# Nanobody mutants against an Alphaproteobacteria DUF3572 protein

The starting design is a nanobody (VHH) that lies across a mostly helical face of its target, a DUF3572 domain-containing protein from Alphaproteobacteria. All complexes here are computer models, and the binding outcomes are predicted from them, not measured.

Target sequence: MNSEYPISEADESMALRLIGWVVADSVRADRMLALTGLDPASLRAGLADSALLGALMDFVISHEPDLIACARDLAVEPAALVAARARIGR

Starting nanobody: DVQLQASGGGSVQAGGSLRLSCVASQNVSSFYAMGWYRQVPGSQRERVALINKFGPAYAGSVEGRFTISRDNAKNSIYLQMNNLKPEDSAVYYCRAETSGEYWGQGTQVTVSS

The two are predicted to dock like this:
């Protein structure tokens, strides 16, 4: 089976910062868990799997108000988050 | 600009223990995540352990043997490494996710059989 390209350290950093942003706010974290069906352990464990990192980023990116808020709080362009997601995954 | 200082590496026999420390120049409680990575010469750095607000996560190869912890008062994270194996030998780096990605200098861990 062909392994995907290893994600760059910069793209991994962007994903980890985005996920950290989600879990830092209890309302966002609760909504992510409710909508995805994941438990808190899965959010922690997902940080080790590039496919799961991408899926967690999609939770934010697919909802434009969250994408804009996340980009503002992380001091990046919304397009940079979208580009990092595209490079990370399938 | 965040500075990270890693320490605590050394040589031990298989089955032994070591504790790594990483001190940050800024308040670690505000970071989005911190973690430990390791690298064997000729390989890419691999994630060993990560900690965020929801708690720790570990690579499968170290789960049950390694424990990451955070001490906000000392602006530090730690990696307690128990039941060490020769395959754990590597340079260990700490990493922080804040306004950007930051890395400490490595600390060598050598486990002999």
């Amino acid at each position: 089976m062909n392994s995907e390209y290893p994600i760059s350290e910069a793209d991994e950093s962007m994903a980890l910062r985005l996920i950290g942003w989600v879990v830092a706010d209890s309302v966002r974290a609760d909504r992510m868990l409710a909508l995805t069906g994941l438990d808190p352990a899965s959010l922690r464990a997902g940080l080790a799997d590039s496919a799961l990192l991408g899926a967690l980023m999609d939770f934010v990116i697919s909802h434009e108000p969250d994408l804009i808020a996340c980009a503002r709080d992380l001091a990046v362009e919304p397009a940079a988050l979208v580009a990092a997601r595209a490079r990370i995954g399938r | 600009d965040v500075q990270l200082q890693a320490s605590g590496g050394g040589s031990v026999q298989a089955g032994g223990s070591l504790r790594l420390s990483c001190v940050a120049s800024q308040n670690v409680s505000s970071f989005y995540a911190m973690g430990w990575y390791r690298q064997v010469p000729g390989s890419q750095r691999e994630r060993v352990a990560l900690i965020n607000k929801f708690g720790p996560a570990y690579a499968g190869s170290v789960e049950g043997r390694f424990t990451i912890s955070r001490d906000n008062a000392k602006n530090s994270i730690y990696l307690q490494m128990n039941n060490l194996k020769p395959e754990d030998s590597a340079v260990y780096y700490c990493r922080a996710e804040t306004s950007g990605e930051y890395w400490g200098q490595g600390t060598q861990v050598t486990v002999s059989s």

Numbering is sequential along each chain, with no antibody scheme applied. The nanobody's Tyr37, Arg45, Arg47 and Arg95 meet the target's acidic Glu9 and Glu12. Tyr32 in CDR1 rests on target Arg17, Gly20, Trp21 and Leu74. CDR2 covers a largely nonpolar patch around target Val23, Leu43 and Leu47, while CDR3 runs past target Ser13 and Arg17.

Mutations are always in the nanobody. Each mutant is made from and compared with the current lead, initially the starting design.

## Thr98→Tyr

Thr98→Tyr improves predicted binding. This CDR3 position hydrogen-bonds to target Arg17 through its backbone both before and after, and the ring finds no new partner. Nanobody Leu50 also loses contact with target Leu47, so the contacts do not explain the gain. The mutant becomes the current lead.

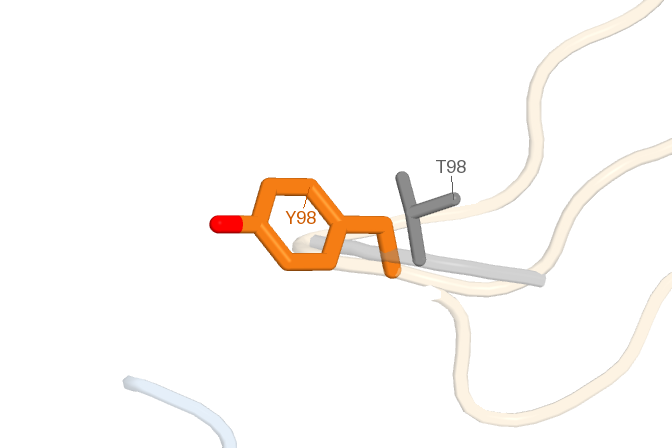
Close-up of Thr98→Tyr with the old side chain gray and the new one orange; target residues, blue in the close-ups, are too distant to appear here. Here and below, any dashes link polar atoms that lie close in one sampled model; the text follows the consensus of the predictions, so the two can differ.

## Tyr32→Leu + Arg95→Lys

With Tyr32→Leu + Arg95→Lys, the design is far inferior by the score, and no reliable pose emerges. In the current lead, Tyr32 adds a hydrogen bond with the target's Asp73 backbone to its packing, while Arg95 bonds to the target's Glu9 backbone and forms a salt bridge with Glu12. Leucine lacks the ring and hydroxyl, and lysine offers fewer hydrogen-bond donors. Either change could be responsible.

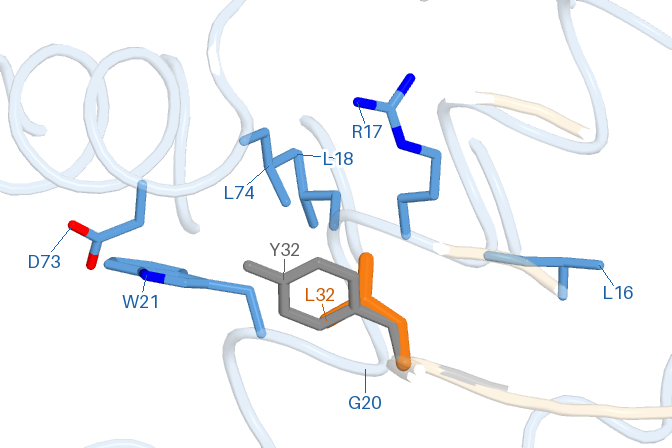
Tyr32→Leu, superimposed on the earlier design's pose, with target Arg17, Gly20, Trp21, Asp73 and Leu74.

## Ser99→Pro

Ser99→Pro comes out far behind in the prediction. Ser99 makes a backbone hydrogen bond to target Arg17, whereas the mutant cannot be placed with confidence. Proline has no amide hydrogen and restricts the backbone, which may distort this stretch of CDR3.

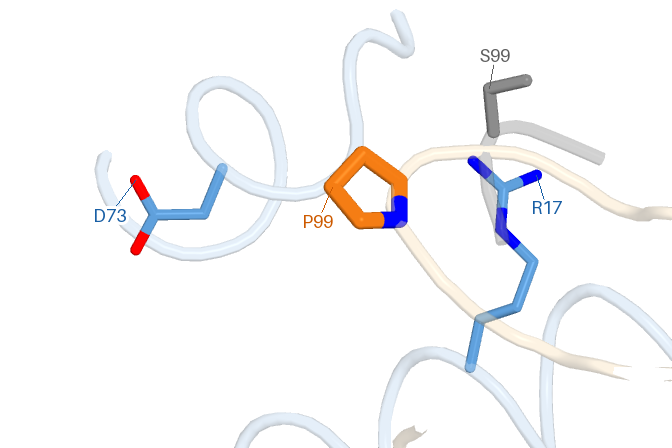
Ser99→Pro near target Arg17 and Asp73.

## Asn52→Ser + Glu97→Leu

Predicted binding is greatly reduced by Asn52→Ser + Glu97→Leu, and the pose becomes uncertain. Asn52 in CDR2 contacts target Val23, Arg44 and Ala45 and bonds to the Leu43 backbone. Glu97 in CDR3 hydrogen-bonds to target Ser13 and lies against Leu16 and Arg17. Serine has less reach than asparagine and leucine has no polar tip, but their effects cannot be separated.

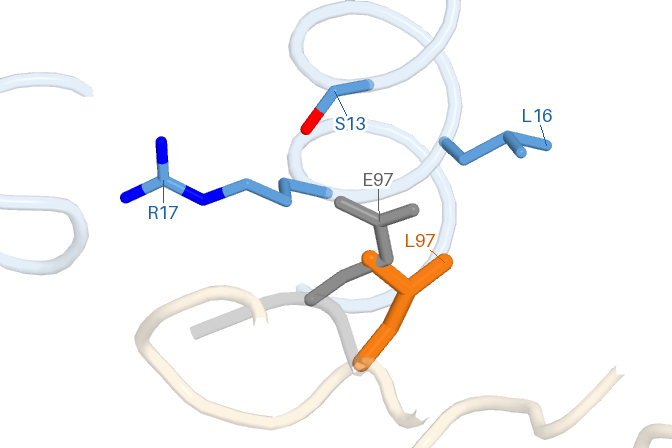
Glu97→Leu beside target Ser13, Leu16 and Arg17.

## Tyr98→Trp + Ser99→Pro

The mutant Tyr98→Trp + Ser99→Pro is much inferior by the score and has no dependable placement. Both original residues bond to target Arg17 through the backbone. Proline alone already does comparable damage, so this shows only that tryptophan does not rescue it.

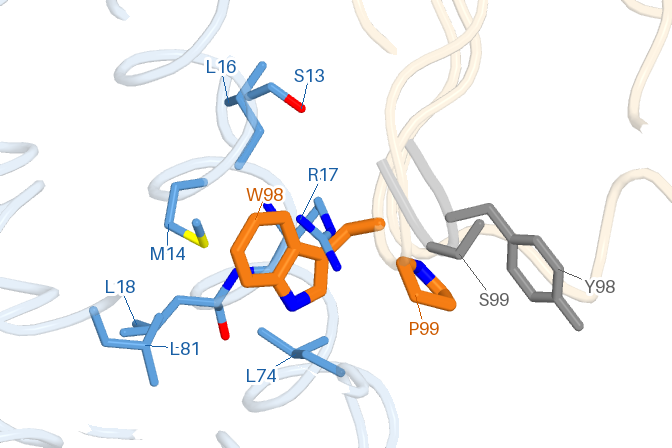
Tyr98→Trp + Ser99→Pro, overlaid on the earlier design's pose, with target residues including Ser13, Arg17 and Leu74.

## Tyr32→Lys

Tyr32→Lys sharply reduces predicted binding, leaving no trustworthy pose. Tyrosine lays a flat ring over target Gly20, between Arg17, Trp21 and Leu74. Lysine would bring a thin, flexible chain and a positive charge next to target Arg17. Together with the earlier leucine mutant, this suggests that the site suits an aromatic ring.

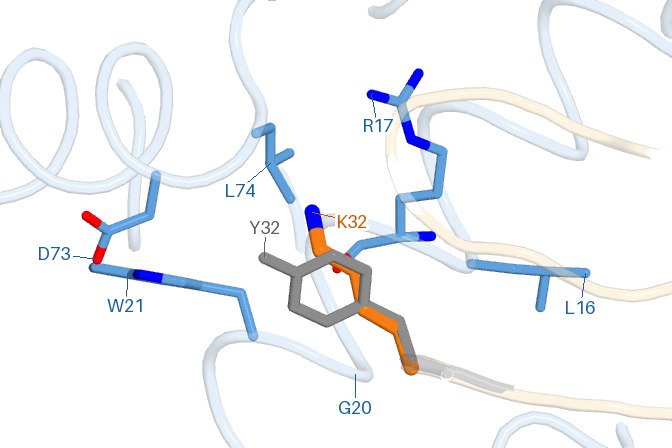
Tyr32→Lys, set onto the earlier design's pose, among target Arg17, Gly20, Trp21, Asp73 and Leu74.

## Ala57→Trp + Gly100→Ala

Predicted binding is essentially unchanged with Ala57→Trp + Gly100→Ala. Ala57 touches target Gly46, and tryptophan reaches Ala45 and Ala48 instead, perhaps trading one shallow contact for another. Position 100 only grazes target Ser13 and Arg17 as either residue. Neither mutation is carried forward.

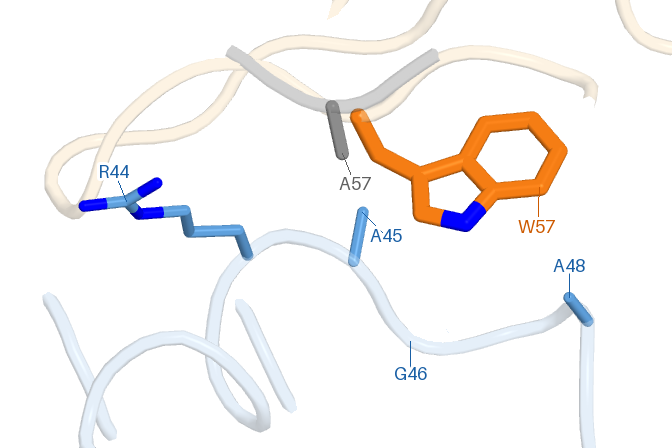
Ala57→Trp alongside target Arg44, Ala45, Gly46 and Ala48.

## Asn52→Leu

Asn52→Leu comes out behind in the prediction. Leucine touches target Leu47 but gives up asparagine's bond to the Leu43 backbone and its contacts with Val23, Arg44 and Ala45. Nanobody Arg47, Leu50 and Ala57 also lose contacts, although Pro56 gains a backbone bond to target Arg44. In this setting, the new hydrophobic contact apparently does not repay the losses.

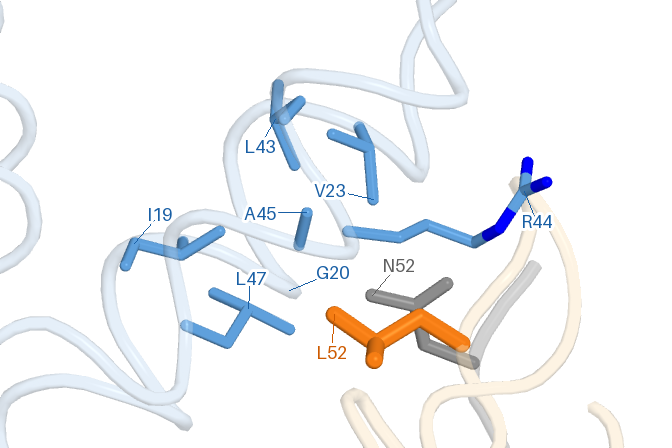
Asn52→Leu with target Val23, Leu43, Arg44, Ala45 and Leu47.

## Ala57→Phe

By the score, Ala57→Phe is far inferior. The ring lies on target Arg44 and Leu47 in place of alanine's Gly46 contact, and nanobody Asn52 loses its hold on target Leu43 and Arg44. Bulk alone is an unlikely cause, since the mutant with the larger tryptophan holds level. Where the ring settles may matter, but the contacts leave the size of the drop unexplained.

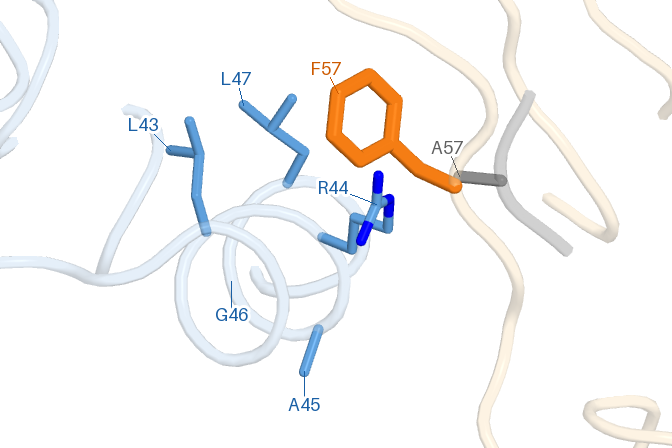
Ala57→Phe next to the target stretch from Leu43 to Leu47.

## Phe54→Trp

Predicted binding is reduced with Phe54→Trp. Both rings sit among target Val23, Ala29, Leu33, Pro40, Leu43 and Arg44, with a backbone bond to Arg44. The larger ring thus gains no partners, while nanobody Asn52 loses its bond to target Leu43. The pocket may have little room to spare.

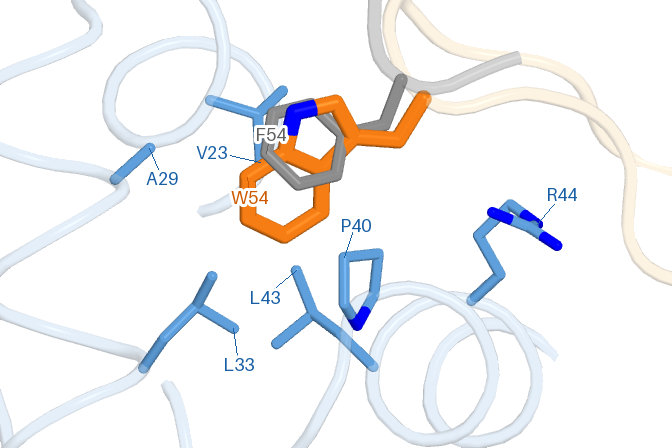
Phe54→Trp among target Val23, Ala29, Leu33, Pro40, Leu43 and Arg44.

## Arg95→Asn

Arg95→Asn falls far behind in the prediction and yields no credible pose. Arginine pairs with target Glu12, bonds to the Glu9 backbone and touches Ser13. Asparagine is short and neutral, so this acidic patch probably needs the reach and charge that arginine supplies.

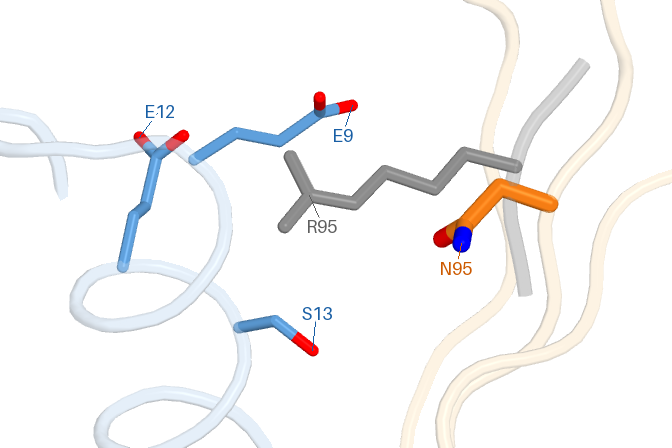
Arg95→Asn facing target Glu9, Glu12 and Ser13.

## Glu101→Asp

Glu101→Asp is also much inferior by the score, with its placement unresolved. Glu101 rests against target Glu9 and Ser13 despite sharing Glu9's negative charge. Aspartate keeps that charge on a shorter arm, possibly losing the packing without easing the repulsion.

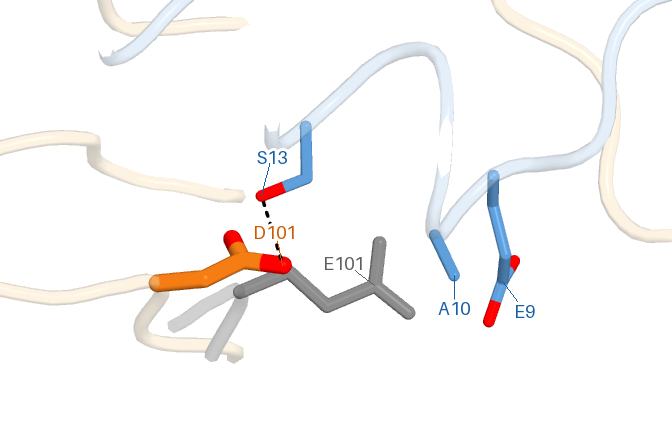
Glu101→Asp near target Glu9, Ala10 and Ser13.

## Gly100→Arg

Gly100→Arg comes out ahead in the prediction. Like glycine, arginine only skims target Ser13 and Arg17, so the benefit appears indirect. Nanobody Glu101 gains a backbone bond to target Ser13, and Leu50 and Ala57 now touch target Leu47. Meanwhile, nanobody Asn52 loses its Leu43 bond and Arg44 contact, keeping only target Val23. This mutant, with Tyr98 and Arg100, becomes the current lead.

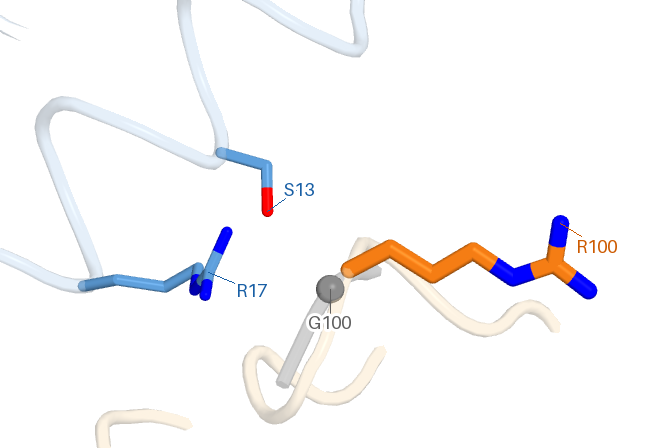
Gly100→Arg with target Ser13 and Arg17.

## Leu50→Tyr + Ser99→Lys

Leu50→Tyr + Ser99→Lys greatly reduces predicted binding. Position 50 still meets target Leu16 and Leu47, and position 99 keeps its backbone bond to Arg17. Elsewhere, nanobody Tyr37 stops packing against target Glu12, and Ala57 leaves target Leu47. Tyrosine may crowd the leucine patch, or lysine may be repelled by Arg17; the mutant cannot distinguish these.

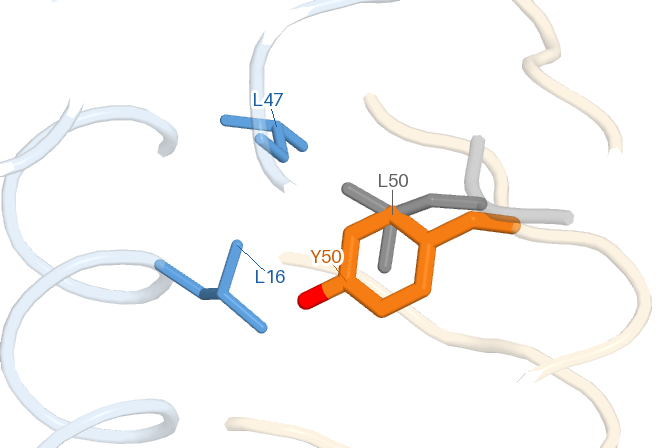
Leu50→Tyr against target Leu16 and Leu47.

## Lys53→Glu

Lys53→Glu finishes about level in the prediction. Either side chain lies along target Val23 and Ala24, which suggests that its charge matters little here. Nanobody Phe54 loses its contacts with target Arg44 at no evident net cost. The current lead keeps Lys53.

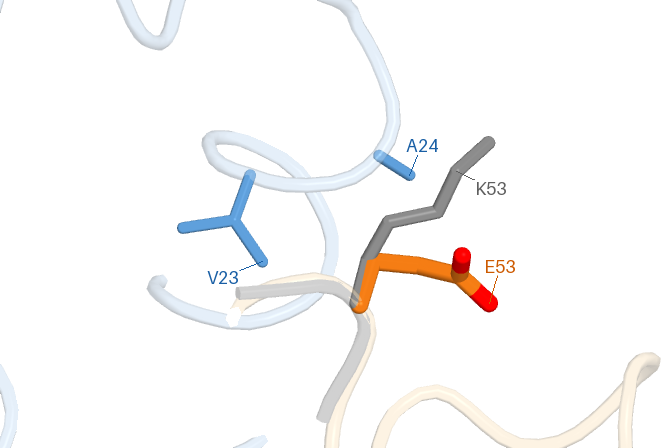
Lys53→Glu beside target Val23 and Ala24.

## Ser99→Arg

Ser99→Arg is inferior by the score. Its own backbone bond to target Arg17 survives, and nanobody Glu97 gains contact with that residue. However, Tyr98 and Glu101 lose their backbone bonds to target Arg17 and Ser13, respectively. A long, positive side chain near Arg17 may unsettle CDR3, which would also fit the Lys99 mutant.

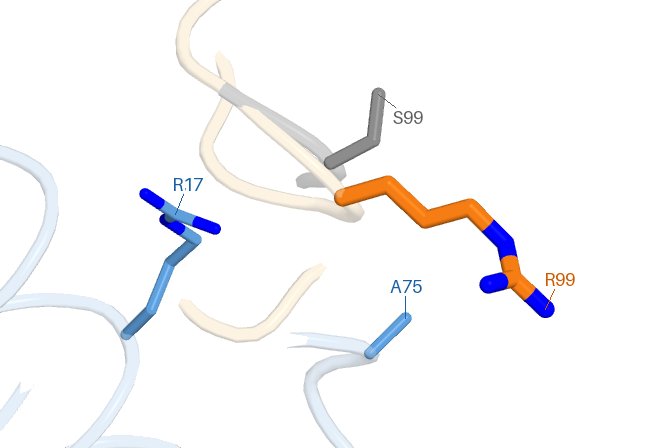
Ser99→Arg near target Arg17 and Ala75.

## Asn52→Leu + Phe54→Ile

Predicted binding is improved with Asn52→Leu + Phe54→Ile. Leu52 keeps target Val23 and adds Leu47. Ile54 no longer reaches target Ala29, Leu33 or Pro40, but retains Val23, Leu43 and Arg44, including the backbone bond. Nanobody Ala57 leaves target Leu47, and Glu101 is no longer close to target Glu9.

Asn52→Leu alone falls behind in the earlier design, where it costs a hydrogen bond to target Leu43. Here that bond is already gone, so leucine may have less to lose, or it may fit better beside the smaller isoleucine. Neither mutation can take sole credit, and both enter the current lead.

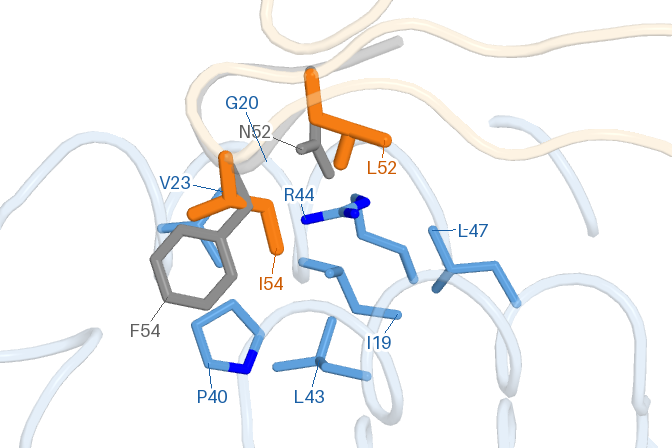
Asn52→Leu + Phe54→Ile with target Val23, Pro40, Leu43, Arg44 and Leu47.

## Pro56→Phe + Arg100→Pro

Pro56→Phe + Arg100→Pro lands far behind in the prediction, without a convincing pose. Pro56 makes a backbone bond to target Arg44, while Arg100 has only marginal contact with Ser13 and Arg17. Removing a proline from CDR2 and placing one in CDR3 could reshape either loop.

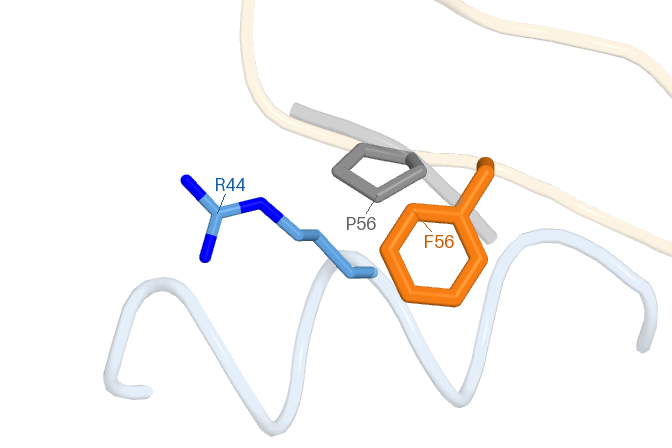
Pro56→Phe beside target Arg44.

## Gly55→Ile + Arg100→Lys

Gly55→Ile + Arg100→Lys reduces predicted binding. Where glycine scarcely reaches target Arg44, isoleucine packs against it and Val23. Nanobody Ile54, however, loses target Val23, Leu43 and its backbone bond to Arg44, despite added contacts from Leu52, Ala57 and Arg95. Lys100 stays as peripheral as arginine. Ile55 may displace its neighbor, though a contribution from lysine cannot be excluded.

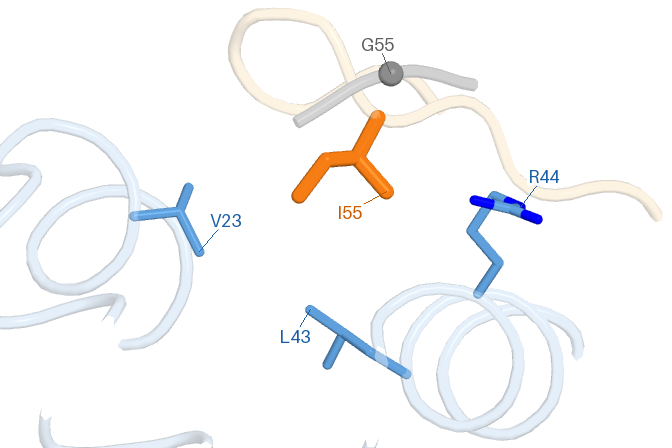
Gly55→Ile with target Val23, Leu43 and Arg44.

## The resulting design

The best design carries Asn52→Leu + Phe54→Ile + Thr98→Tyr + Gly100→Arg. It is far superior to the start by the score, and its interface is modeled with confidence.

Final nanobody: DVQLQASGGGSVQAGGSLRLSCVASQNVSSFYAMGWYRQVPGSQRERVALILKIGPAYAGSVEGRFTISRDNAKNSIYLQMNNLKPEDSAVYYCRAEYSREYWGQGTQVTVSS

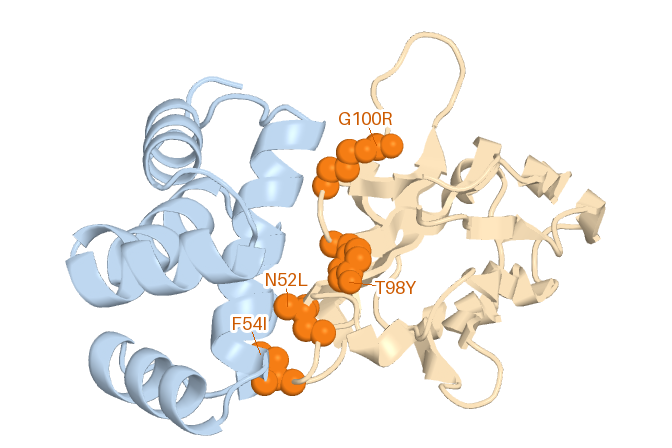
The final complex, with the target pale blue, the nanobody pale orange and side chains that differ from the start as orange spheres.

## What this target wants from a binder

The predictions favor an aromatic residue at nanobody position 32, covering target Gly20 and Trp21, and arginine at 95, paired with target Glu12. Framework Tyr37, Arg45 and Arg47 complete the polar network around target Glu9 and Glu12, though they remain untested.

In CDR2, the models favor medium-sized aliphatic side chains: Leu50, with Leu52 and Ile54 as a pair, over target Leu16, Val23, Leu43 and Leu47. Position 53 accepts either charge. Tryptophan at 54 and phenylalanine at 57 are disfavored, and Gly55 and Pro56 are safest retained.

In CDR3, the favored arrangement has glutamates at 97 and 101 against target Ser13, with Tyr98 and a small Ser99 bonding to Arg17 through the backbone. Tyr98 and Arg100 help in the prediction without evident new side-chain contacts. The models argue against proline or a long basic residue at 99, and against shortening Glu101.